# Fitting a nanobody to a DUF6723 protein

The target is a DUF6723 family protein from an unclassified Caballeronia. The nanobody's site is a surface of beta strands and adjoining loops, mixing hydrophobic and polar side chains.

Target sequence: MRRAKLKYLGSEMTAPASTQLCADDYAVYASYIVRFTGAYLGSLTVVRKTDGHVLYPFEGSSDIGPFPEKEAAVAAALELATKLVAGDIQCPEY

Starting nanobody: DVQLVESGGGLVQPGGSLRLSCAASESISSSDKMAWYRQGPGEQRELVAVIFSGDNTFYADSVKGRFTISRDNAKNMVYLLMSNLRPEDTAVYYCNRLNKKPWGQGTQVTVSS

The predicted pose of the binder on its target:
Amino acid sequence: MRRAKLKYLGSEMTAPASTQLCADDYAVYASYIVRFTGAYLGSLTVVRKTDGHVLYPFEGSSDIGPFPEKEAAVAAALELATKLVAGDIQCPEY
Amino acid sequence: DVQLVESGGGLVQPGGSLRLSCAASESISSSDKMAWYRQGPGEQRELVAVIFSGDNTFYADSVKGRFTISRDNAKNMVYLLMSNLRPEDTAVYYCNRLNKKPWGQGTQVTVSS
């Protein structure tokens, strides 16, 4: 499976050399949604605070889930956030 | 698809206030987040504010302390109260479910002395 950051790594883009991002530069909001079926989806928003770029959701992003338990939905959202933030720190998109 | 219709824009002097409204065609009570974006002349669309289901909020630094996002689930309405407006706030403002098509027509806000 190709991850978004692997696709980006083929780019000629250069991140600003004097600026380094860290985890505190991101706002993460993780929760859940209850569907009519009774299943749970993860709800995730990730914003890079330095410029307001929305890392998640992005156009075409898939649902997080479904899960039978809300705790699993939230955990999945947080795990995805961790991967997205780590990837953006390594190779930021501007 | 939920249709979102923005209104309440207009011409205002610097330091003035406006309240934007966003009417949804369907219930938003189960929506986990609602957002306002804006797009200035020749600019890309930028995030202004988000309101989450638990009423937590996010604001872009450029509007913190001046703008307030809110919603009324019973009326299927989202609002943006804009205070102490500046010329750089001039833009078309869009309500959206956060990066989800389709986008509405937006409502024009012009801050001019």

Every structure and outcome here is predicted by computation, and none is measured. Residues are numbered sequentially along each chain, not by an antibody scheme. Each round makes two swaps in the baseline, the best nanobody so far, so its outcome belongs to the pair.

## Round 1: How do S29L and F58Y fare?

The variant ranks far lower and has no reliable binding pose. In the baseline, CDR1's Ser29 makes no lasting contact, while CDR2's Phe58 rests on target Tyr29 and Val47. Tyrosine's hydroxyl may suit that hydrophobic patch poorly, or leucine may disturb CDR1.

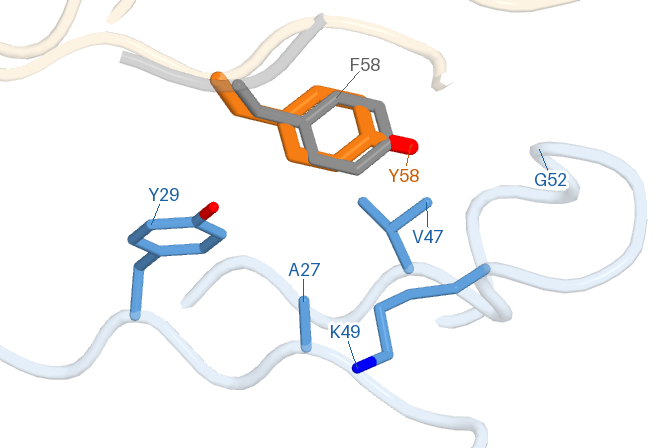
F58Y is shown with the old side chain gray, the new one orange, and target residues including Tyr29 and Val47 blue. Throughout, dashed lines are the polar contacts of just the one model drawn; a bond that most other predictions lack is treated as absent in the text.

## Round 2: What do L98I and N99I do?

A much weaker binder is expected. In CDR3, Leu98 lies against target Thr45 and Pro57, and Asn99 hydrogen-bonds to that proline's backbone. Isoleucine changes the branching at 98 and removes the polar side chain at 99, which may explain why no convincing pose remains.

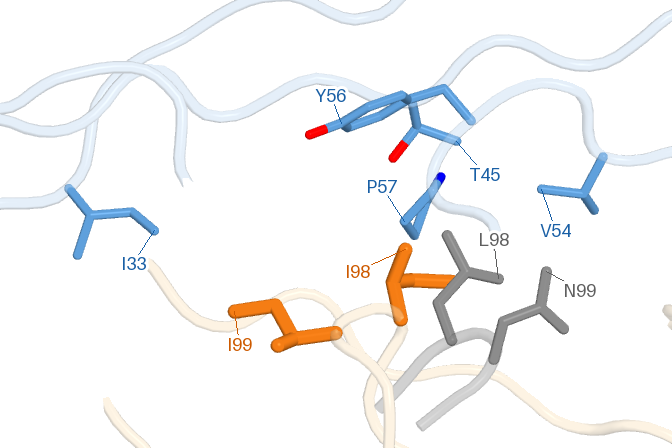
L98I and N99I are overlaid on the baseline pose near target Thr45, Val54 and Pro57.

## Round 3: What follows from D32N and N99D?

The design falls far below the baseline, with its placement uncertain. CDR1's Asp32 normally touches target Ile33 and hydrogen-bonds to target Ser43. Both swaps preserve size but alter charge, and aspartate at 99 lacks the amide that probably donates a hydrogen bond to target Pro57.

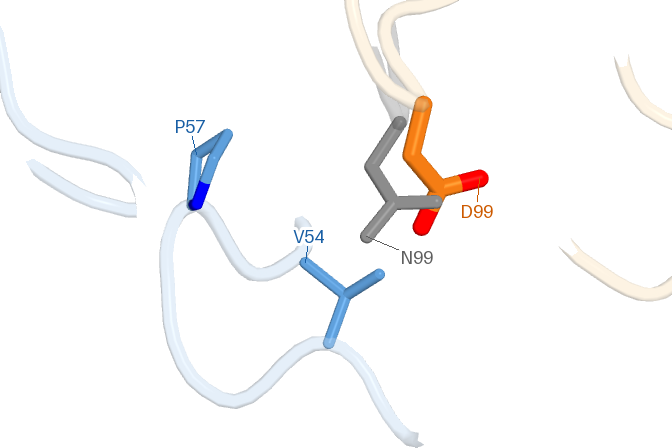
N99D is overlaid on the baseline pose beside target Val54 and Pro57.

## Round 4: How does F58Y perform with K101N?

This pair ranks much lower and yields no dependable pose. Asparagine cannot keep the salt bridge from CDR3's Lys101 to target Glu59, and tyrosine again adds polarity to the ring facing target Tyr29 and Val47. Neither round with F58Y isolates its effect.

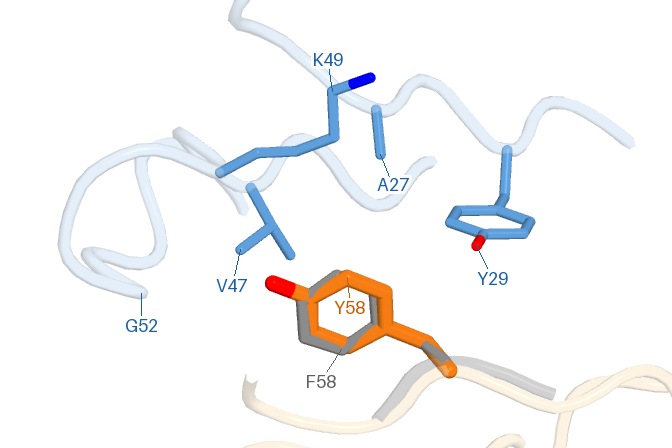
F58Y is placed on the baseline pose near target Ala27, Tyr29 and Val47.

## Round 5: Where do D32I and L98R rank?

They rank far lower, and the complex is poorly defined. Isoleucine gives up Asp32's hydrogen bond to target Ser43. Arginine brings a long, charged chain to where Leu98 meets target Thr45 and Pro57, and burying it may be costly.

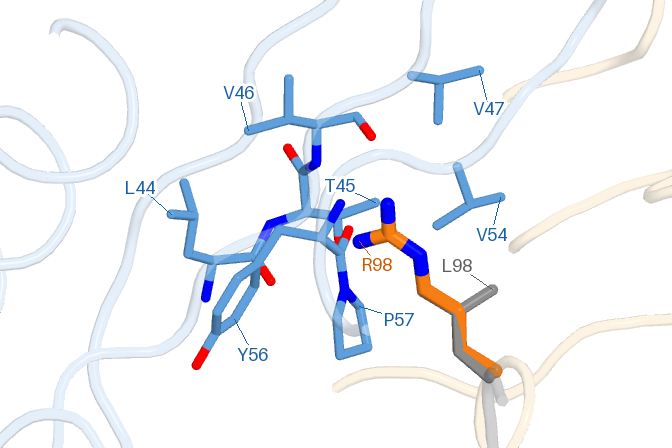
L98R is overlaid on the baseline pose near target Thr45, Val54 and Pro57.

## Round 6: What happens with S30V and K33H?

Binding is expected to be much weaker, and no clear pose emerges. In CDR1, Ser30 only grazes target Ile33, but Lys33 hydrogen-bonds to the target's Leu44 backbone and Thr45 while leaning on its Pro57. Histidine, shorter and usually neutral, probably cannot reproduce that network.

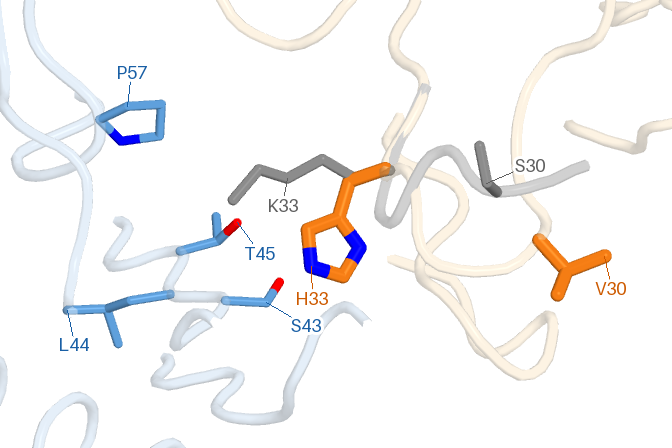
K33H and S30V are placed on the baseline pose with target Ser43, Leu44, Thr45 and Pro57.

## Round 7: How do D55G and N56D compare?

The variant ranks higher and becomes the baseline, so both CDR2 swaps carry forward. Neither original residue steadily touches the target. Gly55 still does not, but Asp56 now lies against target Lys5. A negative charge may suit that lysine's surroundings, although no salt bridge is predicted, and glycine may ease the loop's turn.

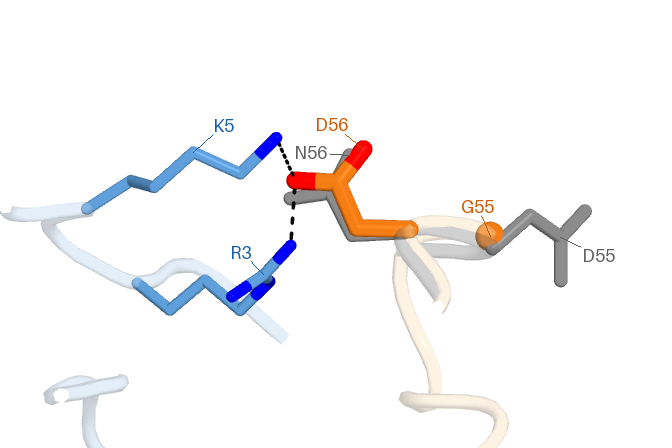
N56D and D55G appear with target Arg3 and Lys5, the old binder overlaid on the new pose.

## Round 8: What comes of K33R and L98Y?

The design ranks far below the new baseline and sits differently on the target. Lys33 and Leu98 both engage target Thr45 and Pro57 beforehand. Afterward, Arg33 hydrogen-bonds to the backbone of target Pro68, while Tyr98 touches that proline and hydrogen-bonds to target Glu69. The larger side chains may not fit the original site.

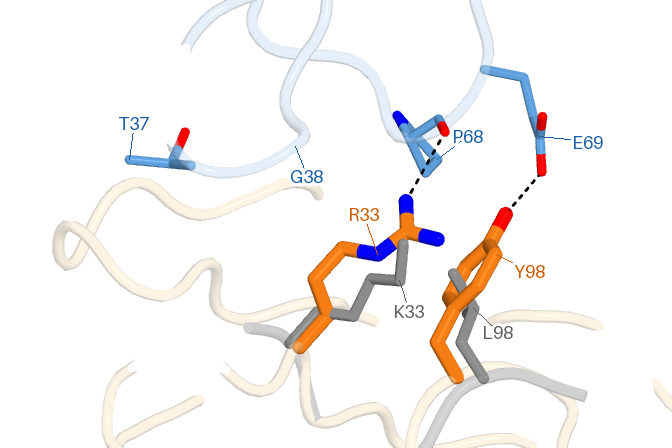
K33R and L98Y appear near target Pro68 and Glu69, the old binder overlaid on the new pose.

## Round 9: What is the effect of S30A and F58D?

The prediction is a far weaker binder with no settled pose. Ser30 has no regular contact to lose, whereas the nanobody's Phe58 covers target Ala27, Tyr29 and Val47 in this baseline. A small, charged aspartate is probably a poor cover for that nonpolar surface.

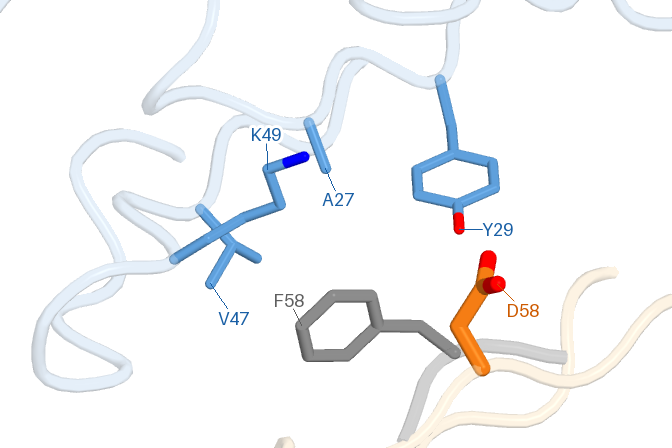
F58D is overlaid on the baseline pose near target Ala27, Tyr29, Val47 and Lys49.

## Round 10: How do F52H and N99W turn out?

Together they rank much lower, leaving the pose uncertain. CDR2's Phe52 rests on target Tyr29 and Thr45, and histidine offers a smaller, more polar ring. Tryptophan may be too bulky to replace Asn99 at the backbone of target Pro57.

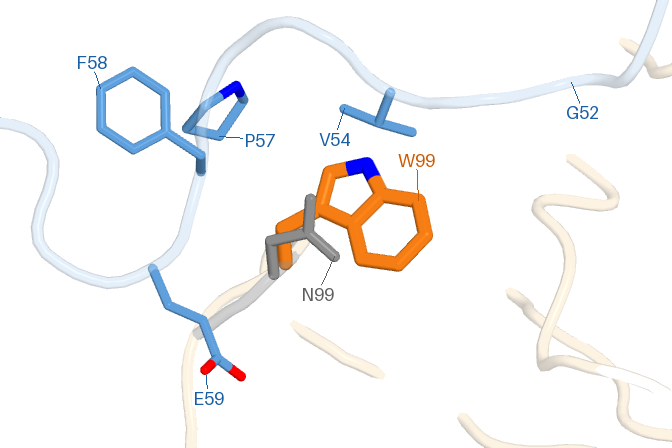
N99W is placed on the baseline pose near target Pro57, Phe58 and Glu59.

## Round 11: What do F58L and L98M change?

The ranking drops steeply, and no trustworthy pose is found. The nanobody's Phe58 covers the patch around target Val47, and Leu98 now meets target Thr45, Val54 and Pro57. Both replacements remain hydrophobic, suggesting that shape also matters at one or both positions.

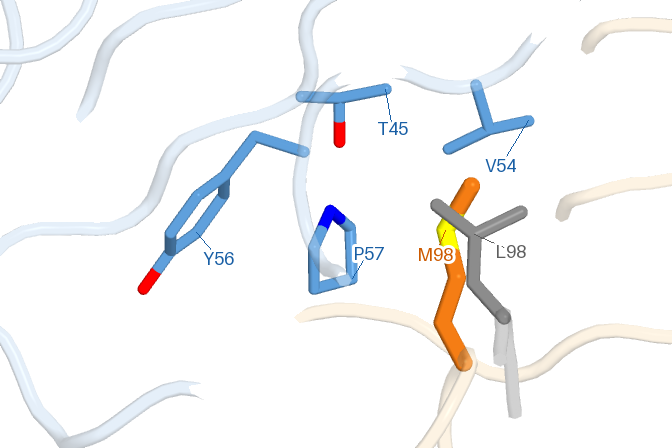
L98M is shown with target Thr45, Val54, Tyr56 and Pro57.

## Round 12: How does D32I fare with T57V?

This variant is expected to be a much weaker binder and cannot be placed reliably. CDR2's Thr57 merely brushes target Tyr29, and valine keeps its shape without the hydroxyl. Losing Asp32's hydrogen bond to target Ser43 seems the likelier cost.

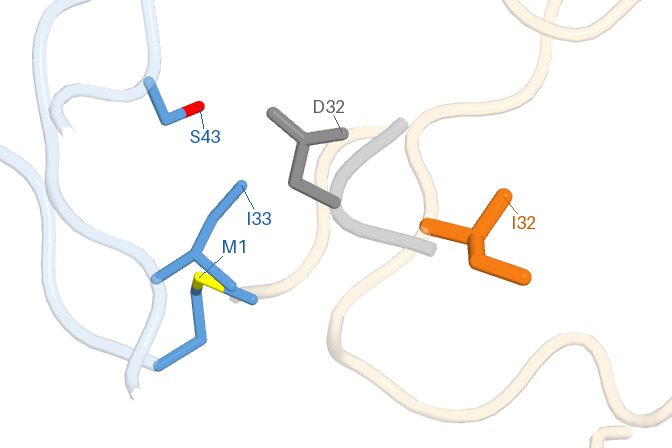
D32I is overlaid on the baseline pose near target Met1, Ile33 and Ser43.

## Round 13: What about D32S and T57N?

These swaps also rank far lower, without a clear pose. Serine can hydrogen-bond, but lacks Asp32's charge and may not reach target Ile33 and Ser43. Asparagine replaces a residue with only a glancing contact to target Tyr29, though it could alter CDR2's shape.

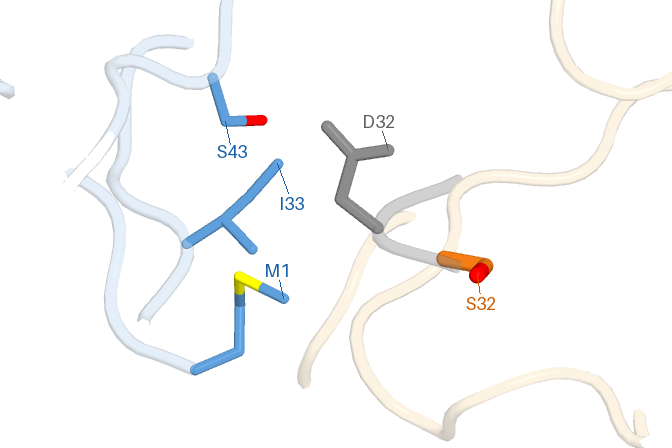
D32S is placed on the baseline pose near target Met1, Ile33 and Ser43.

## Round 14: Where do S31F and K101R lead?

The design ranks higher, and both swaps join the baseline. Lys101 by now only touches target Glu59, whereas Arg101 forms a salt bridge with it, perhaps helped by its longer reach and broad charged tip. The nanobody's Asn99 also gains contact with target Phe58. CDR1 position 31 has no lasting contact before or after, so contacts do not explain any contribution from it.

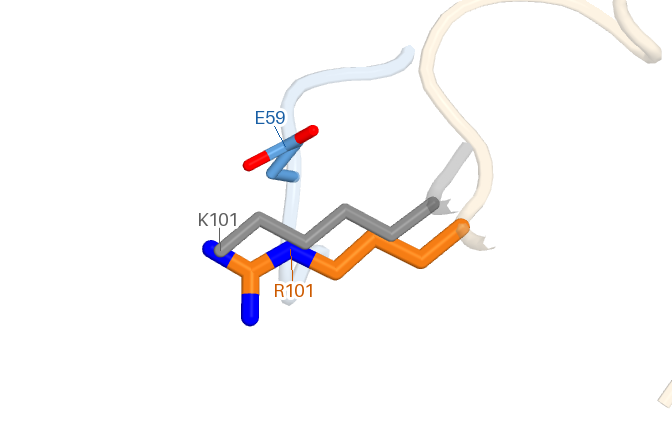
K101R is shown with target Glu59.

## Round 15: How do K33P and S53K perform?

A far weaker binder is predicted, with no dependable pose. Proline removes the lysine that engages target Leu44, Thr45 and Pro57, and it constrains the backbone. CDR2's Ser53 only skims target Arg3, so lysine there could add charge repulsion.

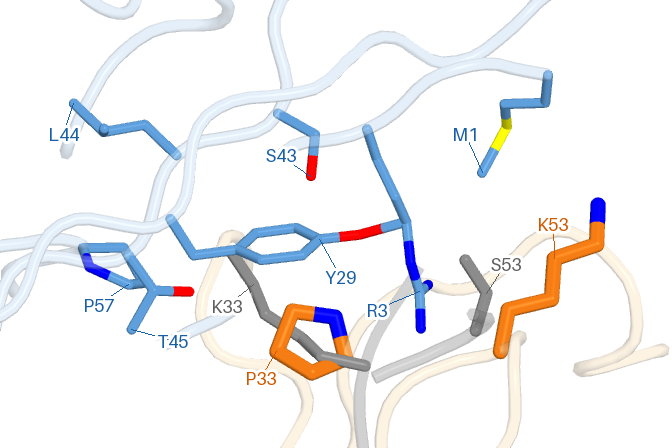
K33P and S53K are shown with target Arg3, Leu44, Thr45 and Pro57.

## Round 16: What results from F31I and F52Y?

The variant ranks much lower. Position 31 still makes no steady contact. Phe52 rests on target Tyr29 and Thr45, whereas Tyr52 touches target Arg3 and hydrogen-bonds to target Thr45.

Elsewhere, the nanobody's Asp32 gains a salt bridge to target Arg3, Tyr37 meets target Val54, and Leu47 forms a backbone hydrogen bond with target Gly52. However, Asp32 stops packing against target Ser43, and Lys33 loses its hydrogen bond to target Thr45 and its contact with target Pro57. The new hydroxyl may compete with Lys33, at a cost the added contacts do not repay.

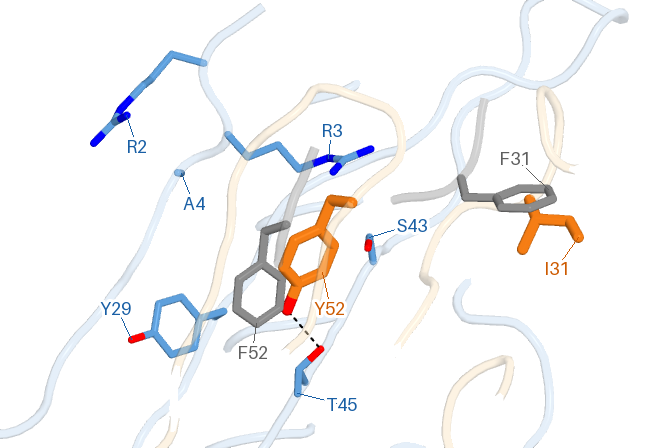
F52Y and F31I are shown with target Arg3, Tyr29, Ser43 and Thr45.

## What this target wants

The best design comes from round 14. It carries S31F, D55G, N56D and K101R, ranks far higher than the start, and has a confidently predicted interface.

Final nanobody: DVQLVESGGGLVQPGGSLRLSCAASESISSFDKMAWYRQGPGEQRELVAVIFSGGDTFYADSVKGRFTISRDNAKNMVYLLMSNLRPEDTAVYYCNRLNKRPWGQGTQVTVSS

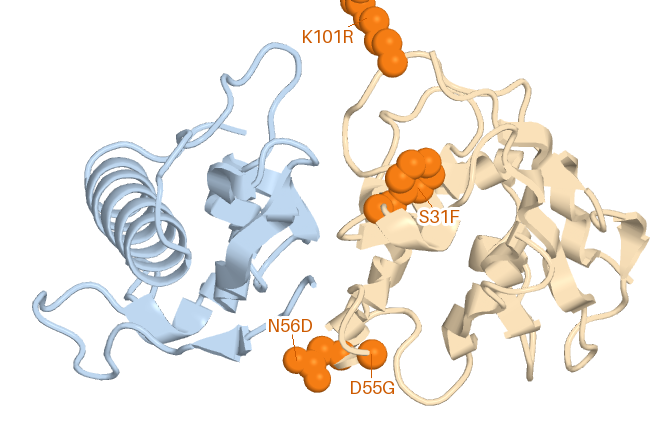
The final complex shows the target in pale blue and the binder in pale orange, with side chains that differ from the start as orange spheres.

The predictions favor closely fitted hydrophobic side chains over the target's strands. The nanobody's Phe52 covers target Tyr29 and Thr45, and its Phe58 covers target Ala27 and Val47. Framework Leu47 meets target Val47 and Val54, while Leu98 meets target Thr45, Val54 and Pro57.

Around that core, they favor specific polar partners: Asp32 for target Ser43, Lys33 for target Thr45 and the Leu44 backbone, and Asn99 for the backbone of target Pro57. Target Glu59 takes a salt bridge from Arg101 and a hydrogen bond from framework Trp103.

Both gains come from pairs that leave the core residues intact and place a complementary charge at the rim, near target Lys5 or Glu59. Every variant altering nanobody position 32, 33, 52, 58, 98 or 99 ranks far lower, even with conservative swaps. Although no swap is tested alone, the predictions argue against adding polarity or bulk to the core, reshaping it, or removing its neighboring hydrogen bonds.